The target is a DNA-binding helix-turn-helix protein from Treponema phagedenis, and the binder is an antibody Fv.

Target sequence: MSDEFYNFSEILAKNLKRLRRRENISQMELALRANLSTTFINSIENQQRWVSPSTLSKLAKSLQAYPHELFLSDDAPQNTFTGNSEHQHMITELRDILEKYT

Starting design: VH: QVQLVQSGAEVKKPGSSVKVSCKTSGGTFSSYPINWVRQAPGQGPEWMGRVNAFWDIINYAQKFQGRITITADKSTSTAYMELSSLTSEDTAIYYCARQGPYGYVTGLYYWGQGTLVTVSS VL: QSVLTQPPSASGTPGQRVTISCSGSSSNIGSRYVNWYQHLPGTAPKLLMSSNDERASGVPARFSGSKSGTSASLAISGLRSEDEADYYCASNDSSLDGGVFGGGTKLTVL

In silico complex, binder last:
Amino acid sequence: MSDEFYNFSEILAKNLKRLRRRENISQMELALRANLSTTFINSIENQQRWVSPSTLSKLAKSLQAYPHELFLSDDAPQNTFTGNSEHQHMITELRDILEKYT
Amino acid sequence: QVQLVQSGAEVKKPGSSVKVSCKTSGGTFSSYPINWVRQAPGQGPEWMGRVNAFWDIINYAQKFQGRITITADKSTSTAYMELSSLTSEDTAIYYCARQGPYGYVTGLYYWGQGTLVTVSS
Amino acid sequence: QSVLTQPPSASGTPGQRVTISCSGSSSNIGSRYVNWYQHLPGTAPKLLMSSNDERASGVPARFSGSKSGTSASLAISGLRSEDEADYYCASNDSSLDGGVFGGGTKLTVL
Repeated sequence: MSDEFYNFSEILAKNLKRLRRRENISQMELALRANLSTTFINSIENQQRWVSPSTLSKLAKSLQAYPHELFLSDDAPQNTFTGNSEHQHMITELRDILEKYT
Repeated sequence: QVQLVQSGAEVKKPGSSVKVSCKTSGGTFSSYPINWVRQAPGQGPEWMGRVNAFWDIINYAQKFQGRITITADKSTSTAYMELSSLTSEDTAIYYCARQGPYGYVTGLYYWGQGTLVTVSS
Repeated sequence: QSVLTQPPSASGTPGQRVTISCSGSSSNIGSRYVNWYQHLPGTAPKLLMSSNDERASGVPARFSGSKSGTSASLAISGLRSEDEADYYCASNDSSLDGGVFGGGTKLTVL
């Protein structure tokens, strides 16, 4: 079992699904917005096709996302905890202190 | 920390217009659509539309098409919603709202404090 | 006249489990994610559940969501007095091309 750290097809596929979920639309709706076929969107999400720079721009616009959001890394997903409870307690305590004096 | 701050309450006469502002602070304004949702007394919320200032995309709910204008000013990080031809049925609290920074959370995470608009004769 | 249908009220006693239903159609709940909002008087709505069954940040585990067919359900176990609020389901509708909400359920904790 080995992982490719720079599998851009997998990264794009995961982010396309994520952003389509955030926009709460089907592959067909995304395809319509982007003037692409539903089959083409499905192929990207199944890592069967890569895309041109113009296609990336169409996808980002259709998803109403910054272009870089198509390539967010799994290494630090936004809902991933930063590691330990001490860190979280410290952040919470600092936040409470700042709110008290501001 | 993202905050959405709305303009103050308004009292309007039937047939007039209202324009509510929503200023974003503490976060990125332009890439996340600012949504407008209202809630009349005794009723559920209604989505009215949204604006994406980065792509210059505006979407309106069909119910309000023709009466609503949503705009954005990137220089002040402020979105505006204007509703015309007001009737008493437009009396409601008007909210601006935005999705969260995390791409895995659907729905509207950040909300303005609300703007009460009262339409009375 | 809300697009999604919810019972107007629900009630329970502290410690009990209560469920709130939300009924839609194939153009919304049947094909789209459902979100839930908690609304306390005098405040803005608060996102409670995301993507059918995912709790928003800071929401206790006693809140859970599910979806089956064209219906969704919010469950609150271990009911507490602070859970007394209005609850709204929401989704996206392909026919209306936009967001849709339920009429709301007022939850009373007895």

The site spans helices and loops, including the target's R18 to E29, A60 to E69 and its C-terminal end. Binder residues carry the label VH or VL and are numbered sequentially along each chain; unlabelled residues are the target's. All complexes here are computer models, so every outcome is a prediction, not a measurement.

## Mutant 1: VH position 33

What does VH P33L do in CDR-H1?

Result: The modelled interface is about as good as before, and the starting design remains the running best. Leucine rests against Q64, as proline does. The pose shifts, adding contacts with E99 and R22 but losing the hydrogen bond from VH S30 to Y66.

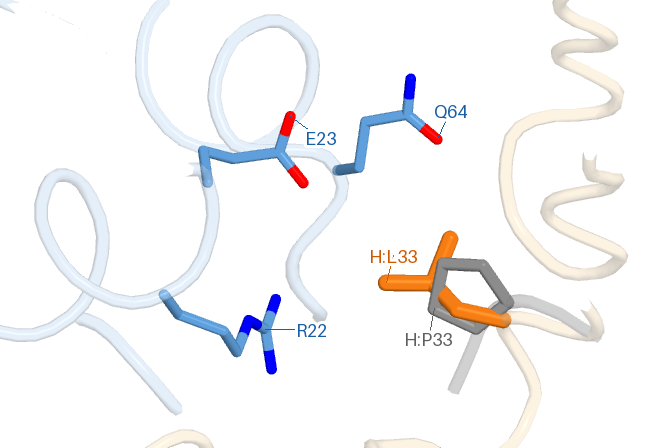
VH P33L near R22, E23 and Q64, with the old side chain gray, the new one orange and target residues blue. Here and below, any dashes link polar atoms that lie close in one sampled model; the text follows the consensus of the predictions, so the two can differ.

## Mutant 2: VH position 99

How does VH Q99H fare in CDR-H3?

Result: The modelled interface improves, making this the running best. Glutamine and histidine both lie against R22, and the flat ring may suit arginine's flat guanidinium group better. That gain comes despite losing the VH S30 hydrogen bond to Y66.

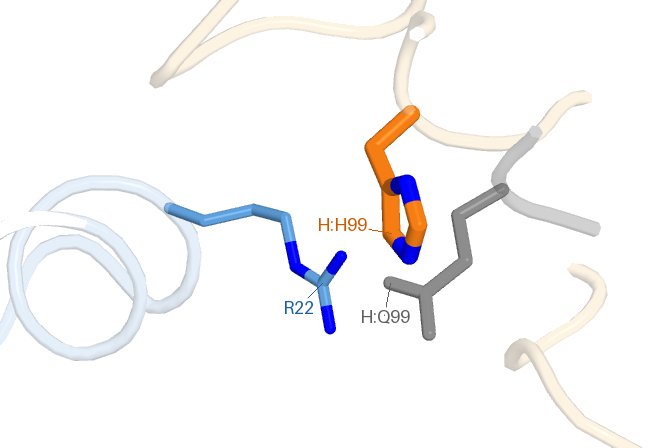
VH Q99H beside R22.

## Mutant 3: VH position 31

What follows from VH S31G in CDR-H1?

Result: The modelled interface improves, and the swap is carried forward. Serine leans on Y66, whereas glycine hydrogen-bonds to it through the backbone. In the shifted pose, VH T28 meets Y66 and VH S30 regains its bond. Removing the side chain probably lets the loop settle around the tyrosine.

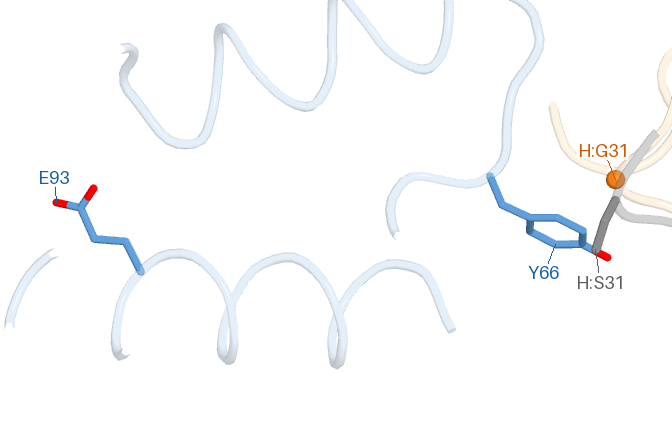
VH S31G with Y66 and E93.

## Mutant 4: VH position 104

Does VH Y104F make a difference in CDR-H3?

Result: The modelled interface holds level, so the running best stands. Neither ring touches the target consistently, which may make the hydroxyl dispensable. A hydrogen bond between VH H99 and R22 disappears at no evident cost.

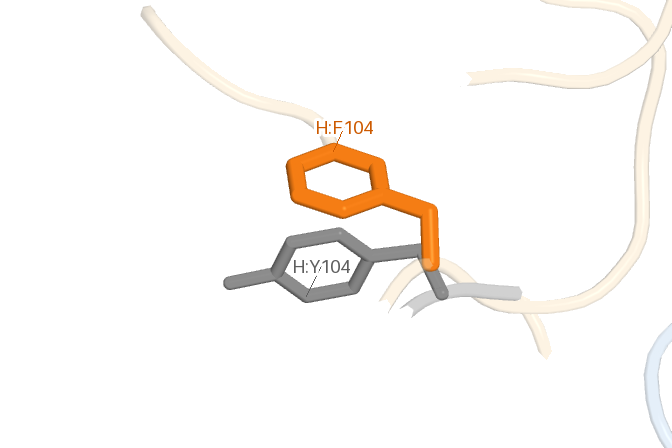
VH Y104F, with no target residue near enough to draw.

## Mutant 5: VH position 54

What happens with VH F54W in CDR-H2?

Result: Little changes in the quality of the modelled interface, and phenylalanine stays. It covers Y66 and P67, while tryptophan touches only Y66. The larger ring seems to fit without adding anything useful.

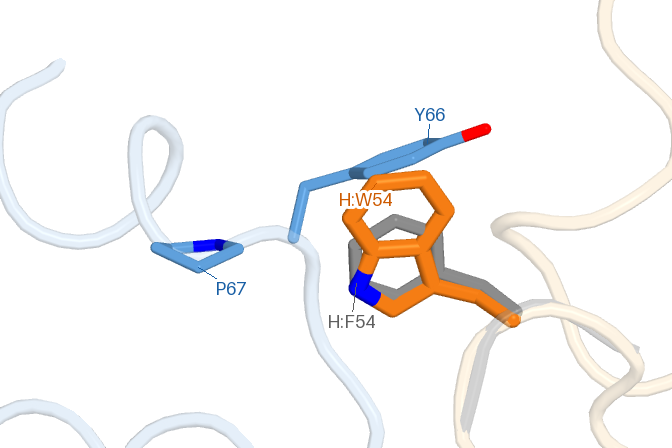
VH F54W next to Y66 and P67.

## Mutant 6: VH position 52

How does VH N52L play out in CDR-H2?

Result: The modelled interface deteriorates sharply, and the swap is dropped. Asparagine hydrogen-bonds to the backbone of Q64; leucine, whose side chain has no polar group, merely presses against that residue. VH W55 also loses touch with Q64, suggesting that leucine disturbs the local fit.

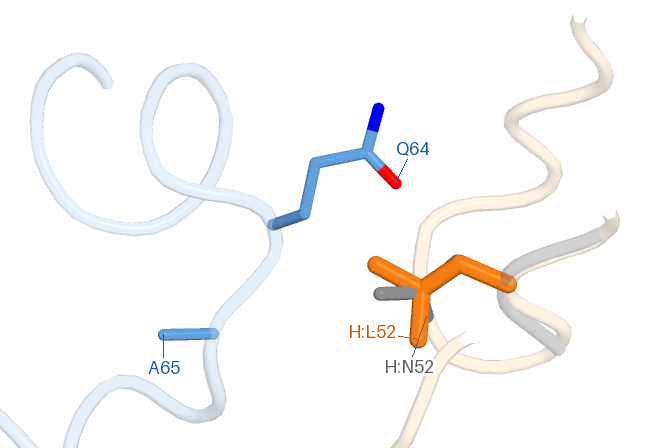
VH N52L with Q64 and A65.

## Mutant 7: VL position 94

What is the effect of VL S94N in CDR-L3?

Result: The modelled interface deteriorates, leaving the running best in place. Serine has no lasting target contact, and asparagine only grazes E29. Nearby, VL N92 loses its hydrogen bond to the N24 backbone, which may outweigh a new contact between VH Y102 and N79.

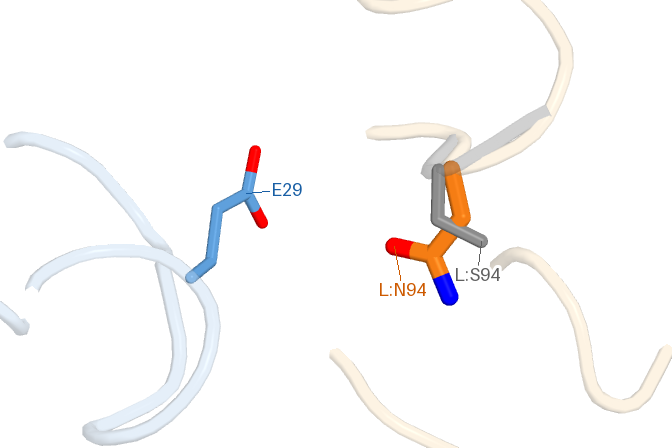
VL S94N near E29.

## Mutant 8: CDR-H3 and CDR-L1

What comes of VH G100R + VH Y104F + VL R32K?

Result: Together they improve the modelled interface and become the running best. VH R100 brushes R22 and E99, where glycine had no stable contact, and VH F104 stays clear of the target. Like the arginine it replaces, VL K32 lies against N24, hydrogen-bonds to its backbone and forms a salt bridge with E29.

The pose shifts, and VH Y102 trades R18 for L98. No single swap can be credited, though VH Y104F alone was neutral earlier.

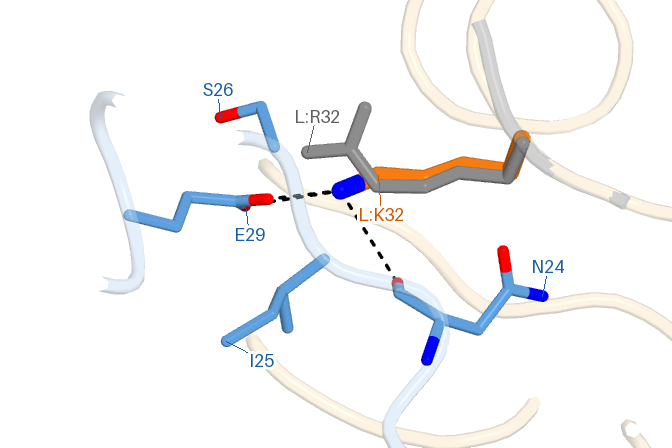
VL R32K with N24, I25, S26 and E29.

## Mutant 9: CDR-H2 and CDR-H3

Where does VH I57T + VH P101I + VH T106R lead?

Result: The modelled interface deteriorates badly, and none of the swaps is kept. VH T57 still touches K61 but hydrogen-bonds to Q64 in place of isoleucine's nonpolar contact. At VH position 101, the backbone hydrogen bond moves from R18 to E99.

VH R106 gives up threonine's contact with R21, reaching Q64 and forming a salt bridge with E23, but it also brings positive charge close to R22. Repulsion may contribute, as may lost contacts from VH W55 and VH N59 to Q64, but the causes cannot be separated.

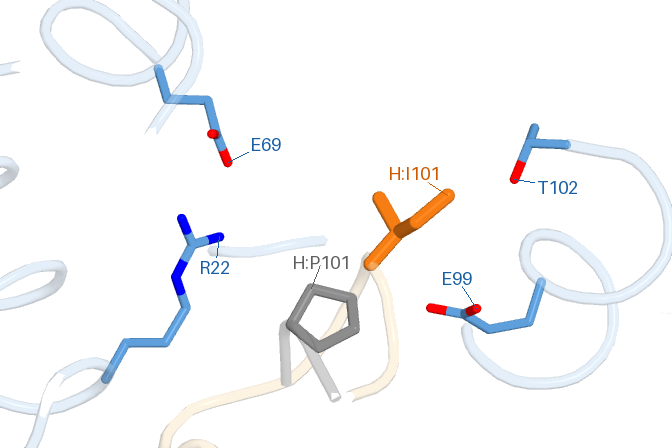
VH P101I with R22, E69, E99 and T102.

## Mutant 10: VL position 33

What does VL Y33H change in CDR-L1?

Result: Here the modelled interface deteriorates, so tyrosine stays. Histidine keeps the contact with R21 and the backbone hydrogen bond to N24, but no longer lies against N24. The smaller ring probably covers too little of this patch.

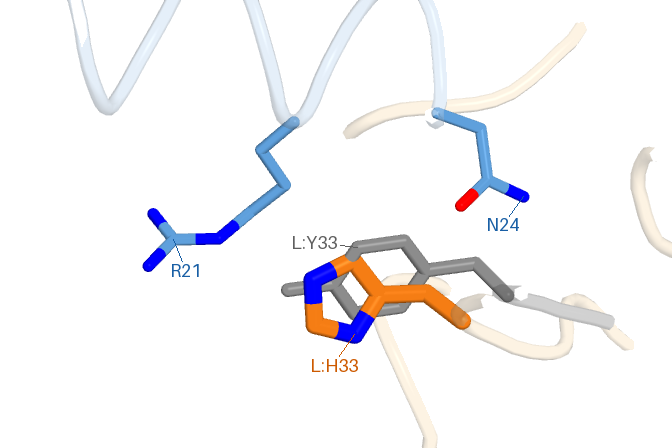
VL Y33H beside R21 and N24.

## Mutant 11: VH position 52

How does VH N52S fare?

Result: The modelled interface deteriorates, and asparagine is retained. In the running best it only skims Q64, while serine makes firmer contact, so the local contacts do not explain the outcome. Farther away, VH Y102 loses L98.

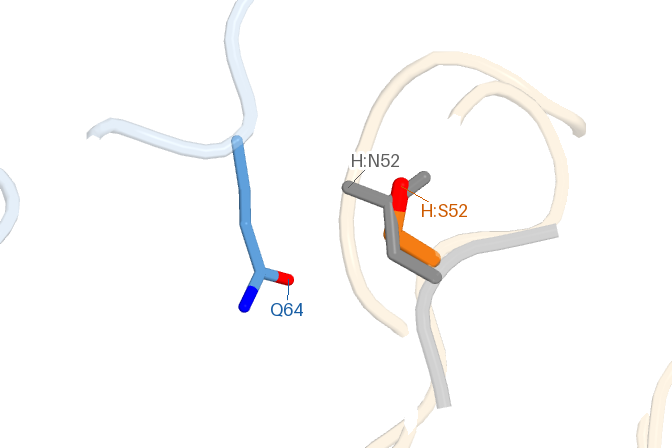
VH N52S beside Q64.

## Mutant 12: VL positions 31 to 33

What happens with VL S31R + VL K32N + VL Y33G?

Result: The modelled interface deteriorates severely, and the running best is unchanged. No reliable pose emerges, so new contacts cannot be read. VL S31 had no regular target contact, but the other swaps remove the charge paired with E29 and the ring covering R21 and N24. These are plausible causes, though none is isolated.

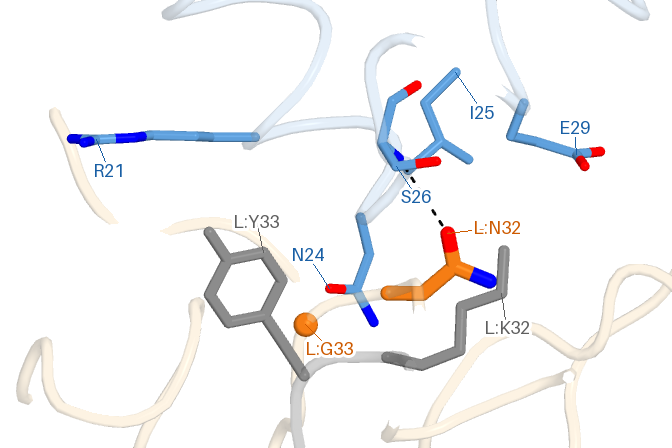
VL K32N + VL Y33G with R21, N24, I25, S26 and E29.

## Mutant 13: VH position 31

What does VH G31L do?

Result: With leucine the modelled interface deteriorates, so glycine remains. A side-chain contact with Y66 replaces the backbone hydrogen bond, and VH T28 and VH Y32 both lose touch with Y66. The added bulk probably holds the loop away from the ring.

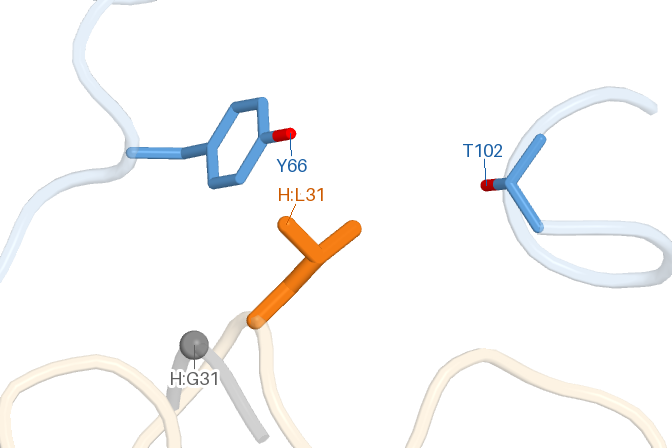
VH G31L with Y66 and T102.

## Mutant 14: VL position 51

How does VL S51R play out in CDR-L2?

Result: The modelled interface deteriorates steeply, and the swap is set aside. Serine lightly touches R21, whereas arginine puts a like charge beside it, and the salt bridge from VL E54 to R21 is lost. Charge repulsion is the likely reason.

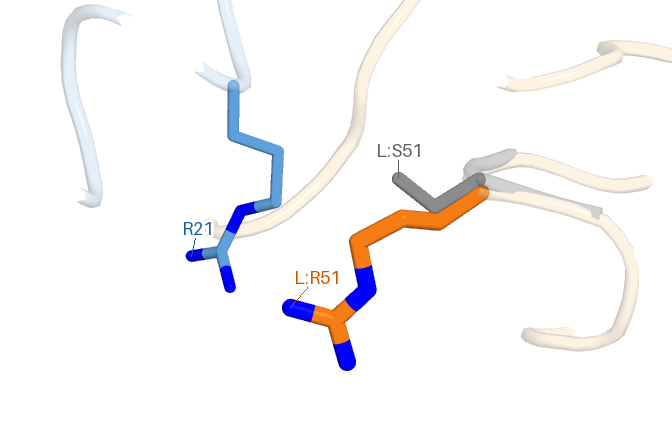
VL S51R next to R21.

## Mutant 15: VH position 50

What follows from VH R50Y in CDR-H2?

Result: A large deterioration appears in the modelled interface, and arginine stays. It forms a salt bridge with E23, despite sitting near the positive R33. Tyrosine instead touches and hydrogen-bonds to Q64, while VH N59 loses its own bond there and VH W55 leaves P67. The salt bridge appears to be worth more than relief from R33.

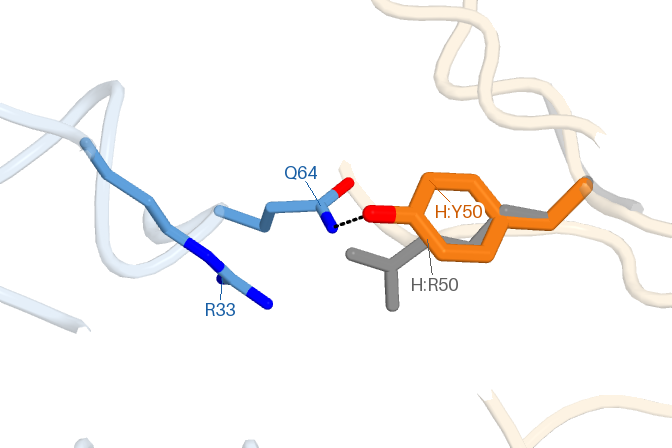
VH R50Y with R33 and Q64.

## Mutant 16: VH position 31

What is the effect of VH G31S, which restores the starting residue?

Result: The modelled interface deteriorates, and glycine is kept. Serine rests on Y66 without the backbone hydrogen bond, and VH T28 and VH Y32 lose their contacts with that ring, as they do with leucine. Even a small side chain seems to get in the way.

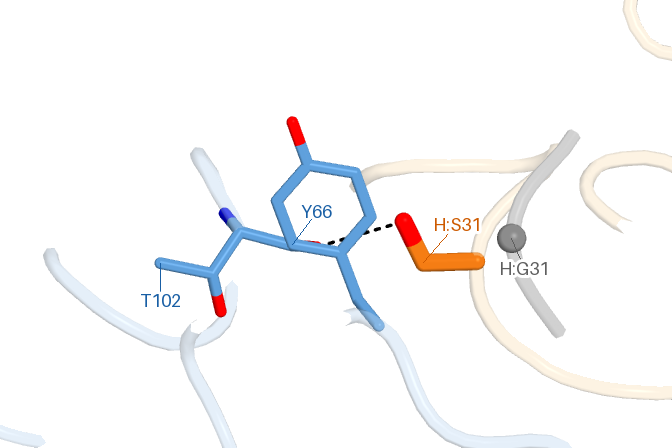
VH G31S with Y66 and T102.

## The overall best

Mutant 8 is the best design, carrying VH S31G + VH Q99H + VH G100R + VH Y104F + VL R32K. Its interface is confidently modelled and predicted to be far better than that of the starting design.

Final design: VH: QVQLVQSGAEVKKPGSSVKVSCKTSGGTFSGYPINWVRQAPGQGPEWMGRVNAFWDIINYAQKFQGRITITADKSTSTAYMELSSLTSEDTAIYYCARHRPYGFVTGLYYWGQGTLVTVSS VL: QSVLTQPPSASGTPGQRVTISCSGSSSNIGSKYVNWYQHLPGTAPKLLMSSNDERASGVPARFSGSKSGTSASLAISGLRSEDEADYYCASNDSSLDGGVFGGGTKLTVL

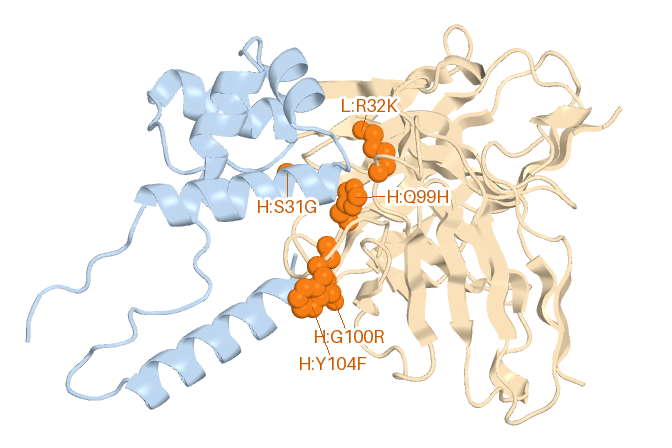
The whole final complex, with the target pale blue, the binder pale orange and side chains that differ from the start as orange spheres.

## What this target wants

Around Y66 and P67, the predictions favor glycine at VH 31 and accept either phenylalanine or tryptophan at VH 54. Near Q64 they prefer asparagine at VH 52 to leucine or serine, with VH W55, VH I57 and VH N59 supplying further contacts. CDR-H3 does better with histidine than glutamine at VH 99, against R22, and places VH Y102 against L72 and the C-terminal helix.

The favored designs pair opposite charges: VH R50 with E23, lysine or arginine at VL 32 with E29, and VL E54 with R21. They also keep tyrosine at VL 33 over R21 and N24, and the VL N92 hydrogen bond to the N24 backbone.

The predictions argue against a side chain at VH 31, a smaller residue at VL 33, a positive charge at VL 51, and new contacts gained at the expense of established salt bridges.